Side-chain substitutions in a minibinder against a PIN domain protein

The surface covered by the binder, on a PIN domain-containing protein from Betaproteobacteria, comprised a hydrophobic patch of strands and loops and, beside it, a helix and a loop bearing charged residues.

Target sequence: MASALIDASALAALFGRNPIQTQKYDELLALASLEHWALATTWPCVAKACALIAPPGRFALLNWLGKEAIFIFPFEQTALLDFSALMMRHTHPPKDEAGQKGGESEMDLAEASLYRLAVETGVTRIMTLDGLDFARYRLPDGRQFEIL

Starting binder, 87 residues: AARLLERFLEALRASVSEETYEELARAFRARFFRRPSDDDDDDDDDFDDEDMSPEEFFRLLAELSRLLRRFGFSEAEAQRLIREAFA

Computed backbone of the complex, before any changes:
């Protein structure tokens, strides 16, 4: 069965006001339906997506998720230890030799939860507008996320 | 779900010693094997895998990973084995 993860930025784009971004993810969801992809996100990604979009789209997102359009993976409380360790390791950007403003990149809770879901399930295909951020991460087996 | 588990077990057999495989296969089958063909209508016992819900799919993958780690596999090894089985 084909599968993919969806991060907060993609969830927000589905219900945001940028028609190019909305159309991209509508097309990906249509393909996922046609090919029977298993789709998942995490509760931190839902919370972040709600913060990113205005109330009309926010309520549409919540209603859509409430109809079980995708699975929201329920991490147990102890997963917070893993999230904390991941976020701590990714709080400082990789230092280049110049030590300059190489773009400060801090893994947030939503990204940590998706990284952990990828590790727990082996699913590395991801719908995200933050592909540059996810491209920098390396999974424990050395592979990268596959940005859709 | 039964087809996905068997596919995983075939990939596992290729990746570990025979002795380790037998222990793991026993544990995985005891955890996941049951009731494959209780349906009343079936000449088609093997259709279940394509009807698996996203929740069942992601939970199965996570449980396989957890069980592998219980047997001493690293996170990297578990991730690789699951990805190879379902690639």
């Amino acid at each position: 069965m084909a599968s993919a993860l969806i991060d907060a930025s993609a969830l927000a784009a589905l219900f945001g006001r940028n028609p190019i971004q909305t159309q991209k993810y509508d097309e990906l969801l249509a393909l996922a339906s046609l090919e029977h992809w298993a789709l998942a996100t995490t509760w931190p990604c839902v919370a972040k997506a709600c913060a990113l979009i205005a109330p009309p789209g926010r309520f549409a997102l919540l209603n859509w998720l409430g109809k079980e359009a995708i699975f929201i993976f329920p991490f147990e409380q102890t997963a917070l230890l893993d999230f904390s360790a991941l976020m701590m390791r990714h709080t400082h950007p990789p230092k280049d030799e110049a030590g300059q403003k190489g773009g400060e990149s801090e893994m947030d809770l939503a990204e940590a939860s998706l990284y952990r879901l990828a590790v727990e399930t082996g699913v590395t295909r991801i719908m995200t507008l933050d592909g540059l951020d996810f491209a920098r991460y390396r999974l424990p087996d050395g592979r990268q996320f596959e940005i859709l | 779900a039964a087809r996905l588990l068997e596919r995983f077990l075939e990939a596992l057999r290729a990746s570990v010693s025979e002795e380790t495989y037998e222990e793991l296969a026993r544990a995985f089958r005891a955890r996941f094997f049951r009731r494959p063909s209780d349906d009343d209508d079936d000449d088609d016992d093997d259709f279940d895998d394509e009807d698996m819900s996203p929740e069942e799919f992601f939970r199965l993958l996570a449980e396989l990973s957890r069980l592998l780690r219980r047997f001493g596999f690293s996170e990297a090894e578990a991730q690789r084995l699951i990805r190879e089985a379902f690639a």

The binder's third helix lay across the patch, around target A38, F71 and F73, while its fourth met target R116 and the loop from L139 to R143. All structures and effects came from computational prediction, not measurement. Each mutant was built on, and compared with, the running best.

The first mutant, E55F/F57M, altered binder residues that lay against target F71 (E55) and target M1, S3 and A38 (F57). Relative to the starting design, predicted binding deteriorated. No reliable pose emerged, and neither substitution could be blamed individually.

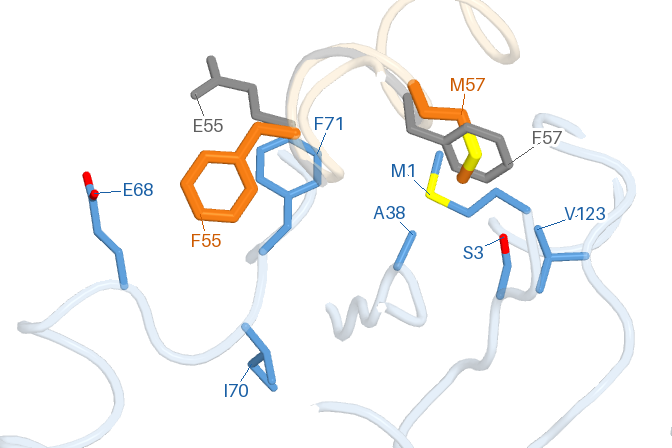
E55F/F57M near target M1, S3, A38 and F71, with old side chains gray, new ones orange and target residues blue. In every panel, a dashed line is a polar contact in that particular model; some don't hold up in repeat predictions, and the text doesn't count them.

In F58H/E75D, the original phenylalanine sat among target L5, A38, L39, A40, F71, F73, T121 and V123, and the glutamate formed a salt bridge with target R116. The prediction was greatly reduced binding, with no dependable pose. A polar ring in a hydrophobic pocket and a shortened acid were both plausible causes.

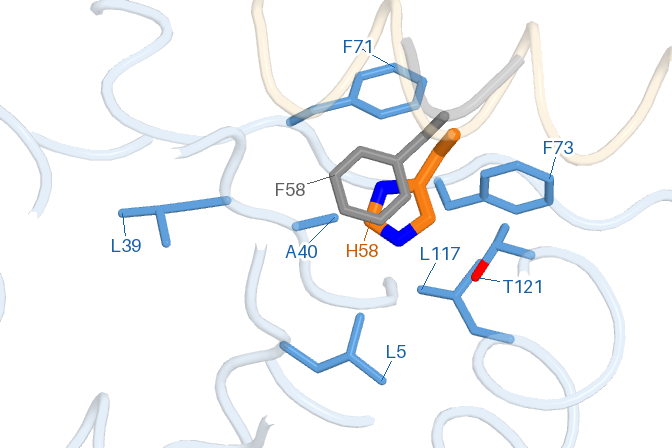
F58H, laid onto the earlier pose, among target L5, A40, F71 and F73.

F58M changed that pocket residue alone. Modelled binding worsened sharply, and the binder could not be placed with confidence. Since methionine is also hydrophobic, the pocket seemed to need the bulk and flat shape of phenylalanine.

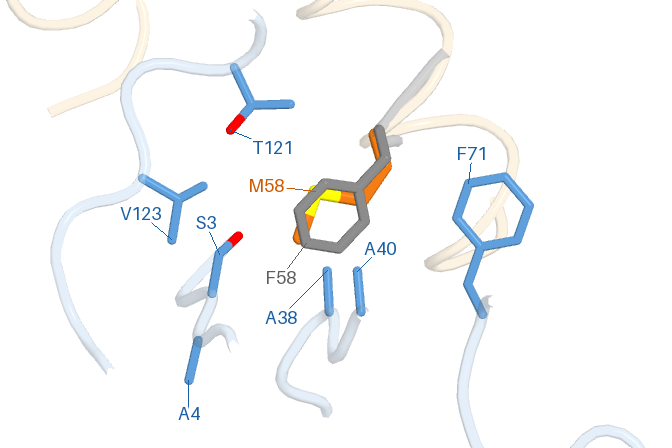
F58M with target A38, A40, F71 and V123.

E75A removed the acid that paired with target R116 and touched target V119 and P140. It weakened the predicted interaction and left the pose uncertain, suggesting that a long, negatively charged side chain helped anchor the fourth helix.

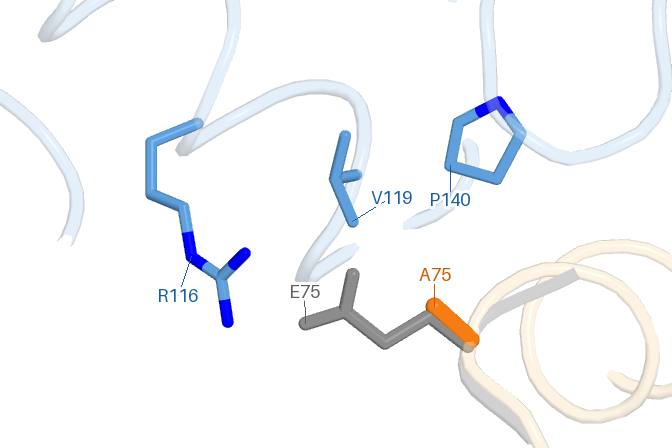
E75A with target R116, V119 and P140.

I82L replaced an isoleucine that only grazed target E120, T121 and G122. It was expected to tighten binding and joined the running best. The leucine packed against target T121, perhaps because its branch lies farther from the backbone. Binder Q79 also gained target V119, while binder E75 lost target P140.

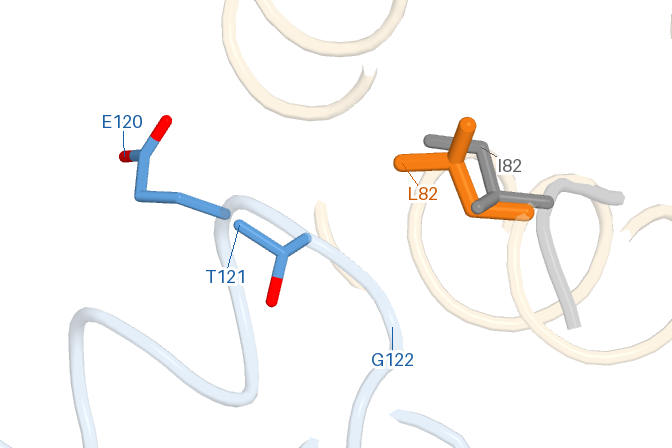
I82L with target E120, T121 and G122.

E55F/R69D changed the glutamate on target F71 and an arginine that bridged to target E120 but lay near the like-charged target R116. Predicted binding deteriorated severely, without a trustworthy pose. Aspartate may have repelled target E120, although its effect could not be separated from that of E55F.

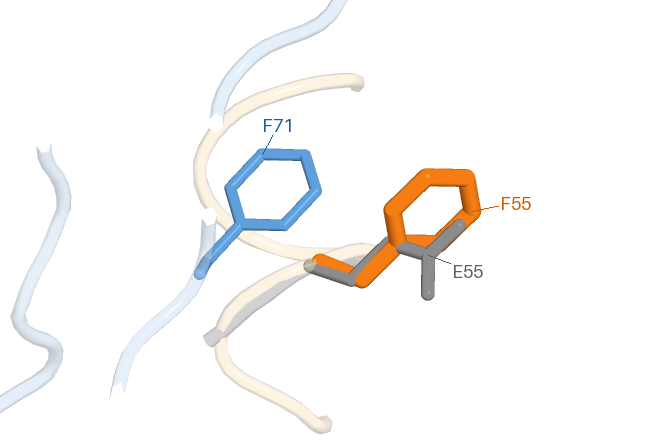
E55F beside target F71.

R59K exchanged an arginine resting on target F71 and P74 for another long cation. The computed verdict was essentially unchanged binding, and arginine stayed. Lysine kept only the F71 contact, so touching P74 appeared dispensable.

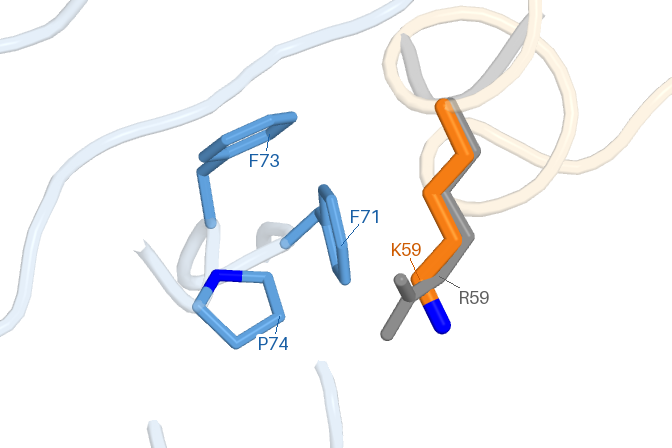
R59K with target F71, F73 and P74.

E55V placed a small, branched residue where glutamate had met target F71. Binding worsened in the model. Valine still touched F71, while binder F57 lost target S3 and binder E75 regained target P140. These shifts gave no clear explanation, but neither hydrophobic replacement at position 55 had appeared in an improved mutant.

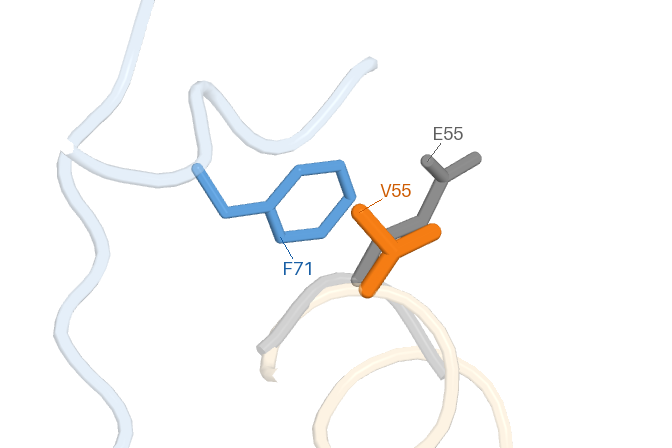
E55V beside target F71.

R7Y/F58M combined a change at an arginine that brushed target M1 with the methionine in the hydrophobic pocket. The predicted interaction was much weaker, and no pose was convincing. This resembled F58M alone, so the tyrosine offered no evident rescue.

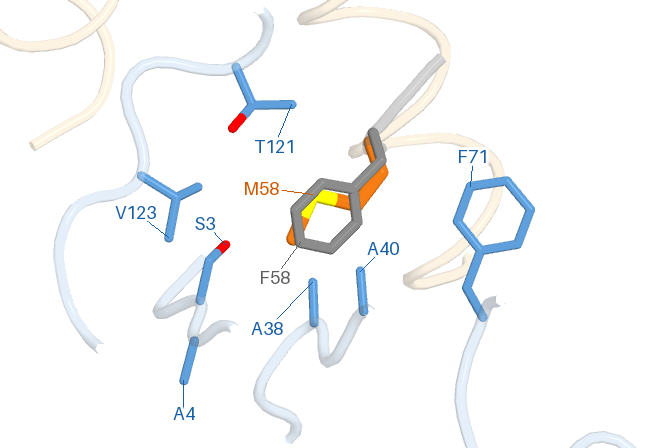
F58M with target S3, A38, A40 and F71.

L4Y/A62Y replaced a leucine with no consistent target contact and an alanine touching target F73. The pair was expected to make binding tighter, and both were carried forward. Binder Y4 reached target M1, and binder Y62 spanned target F73 and E120. The larger rings probably covered unused surface, though their separate contributions remained unknown.

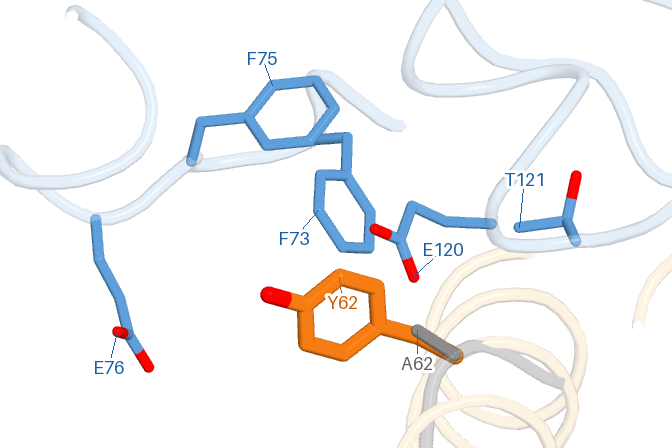
A62Y with target F73, F75 and E120.

P54S altered a proline that lay against target A38. Relative to the running best, predicted binding improved, and the serine was kept. It retained that contact and added a hydrogen bond to the backbone of target L39, which a proline side chain cannot make and which likely explained the gain. Binder R83 also came to touch target T124.

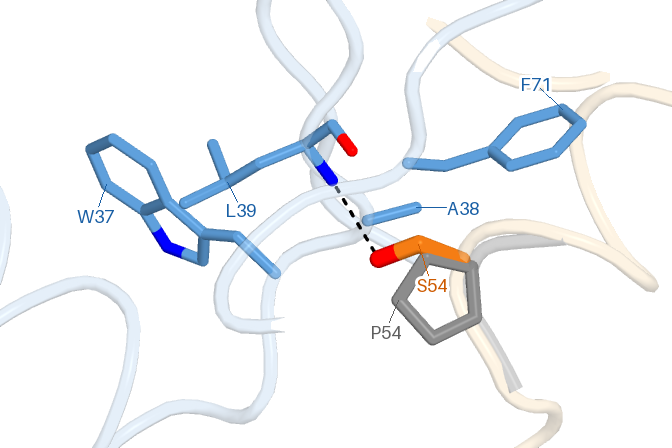
P54S with target W37, A38 and L39.

In R66K/R83K, the first arginine skimmed target E76 and E120, while the second bridged to target D141 and touched target G122, T124 and the like-charged R143. The prediction was about the same binding, and neither lysine was adopted. Binder K66 still skimmed E120. Binder K83 lost the salt bridge, hydrogen-bonded to target T124 and remained near target R143, so the bridge seemed replaceable.

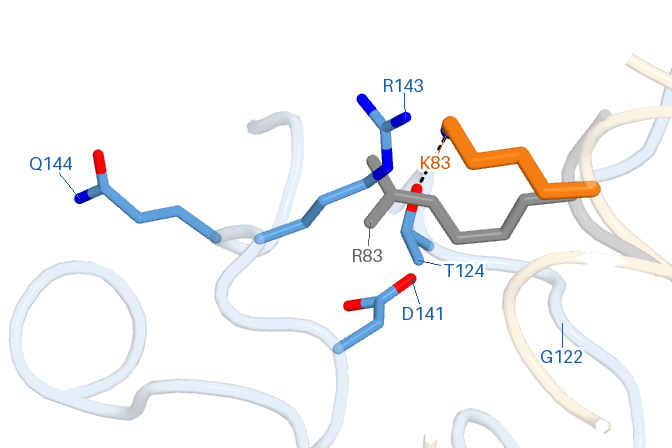
R83K with target T124, D141 and R143.

M52I changed a loop methionine in marginal contact with target M1. Modelled binding held, and methionine was retained. Isoleucine packed against M1, but lost contacts between binder F57 and target S3, and between binder R83 and target T124, may have offset this.

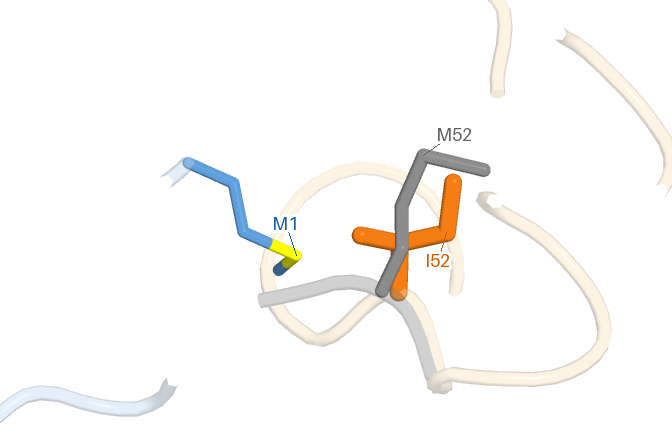
M52I beside target M1.

S54K/A76V enlarged the serine bonded to the backbone of target L39 and an alanine against target P140. It greatly weakened the predicted interaction, leaving no reliable pose. Loss of the serine's hydrogen bond, or crowding at either position, could have been responsible.

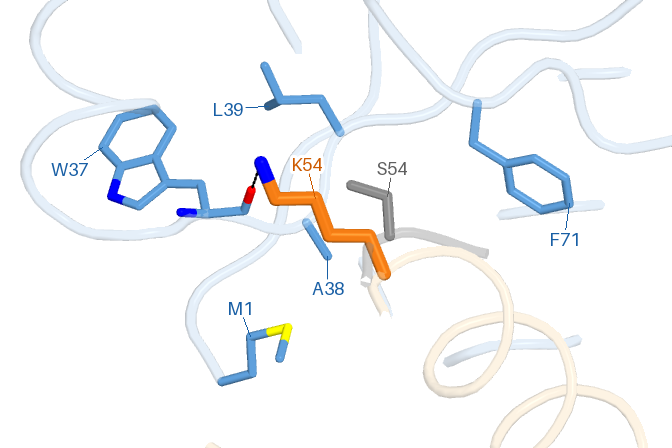
S54K with target A38, L39 and F71.

E23R/R83G changed a glutamate without lasting target contacts and the arginine lying between target D141 and R143. Binding was expected to be tighter, and both substitutions entered the running best. Binder R23 made no steady contact, and binder G83 only grazed target G122 and R143. Binder R80 gained a hydrogen bond to the backbone of target D141, and binder F58 reached target S3. Removing a positive charge near target R143, which lysine had preserved, may have outweighed the lost salt bridge, but an indirect effect of E23R could not be excluded.

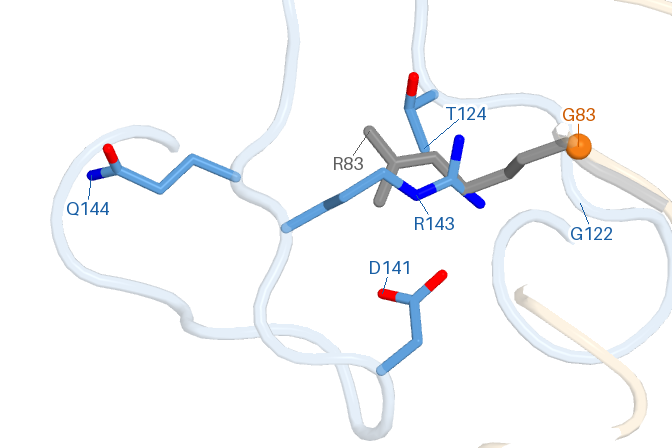
R83G with target G122, D141 and R143.

F57A/E75L replaced the ring on target M1, S3 and A38 and the acid paired with target R116. Predicted binding deteriorated greatly. Binder A57 touched only M1, and binder L75 packed against target R116 and V119 without a salt bridge. Both losses probably mattered more than a new contact between binder F58 and target L117.

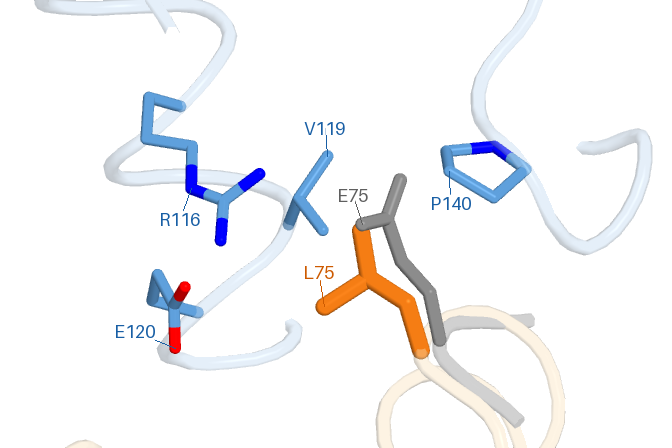
E75L with target R116, V119 and P140.

The best design overall carried L4Y/E23R/P54S/A62Y/I82L/R83G. It had a confidently modelled interface and was predicted to bind far better than the starting design.

Final sequence: AARYLERFLEALRASVSEETYERLARAFRARFFRRPSDDDDDDDDDFDDEDMSSEEFFRLLYELSRLLRRFGFSEAEAQRLLGEAFA

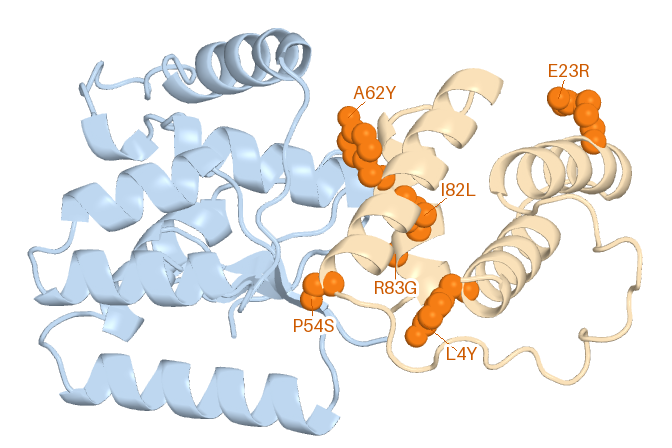
The final complex, with the target pale blue, the binder pale orange and side chains that differ from the start as orange spheres.

The predictions favored an interface anchored by binder F58 in the target's hydrophobic pocket and by binder E75 against target R116. Around these, they favored a small hydrogen-bonding residue at binder position 54 for the backbone of target L39, glutamate at 55, and leucine at 82 against target T121. Binder Q79 and R80 hydrogen-bonded to the backbone of target D141, though neither was varied. Support for aromatic rings at binder positions 4, 57 and 62, and for glycine at 83 near target R143, came only from paired substitutions. The predictions argued against replacing the ring at binder position 58, removing the charge at 75 or placing hydrophobic residues at 55, and less certainly against enlarging 54 or 76 or putting an acid at 69, opposite target E120.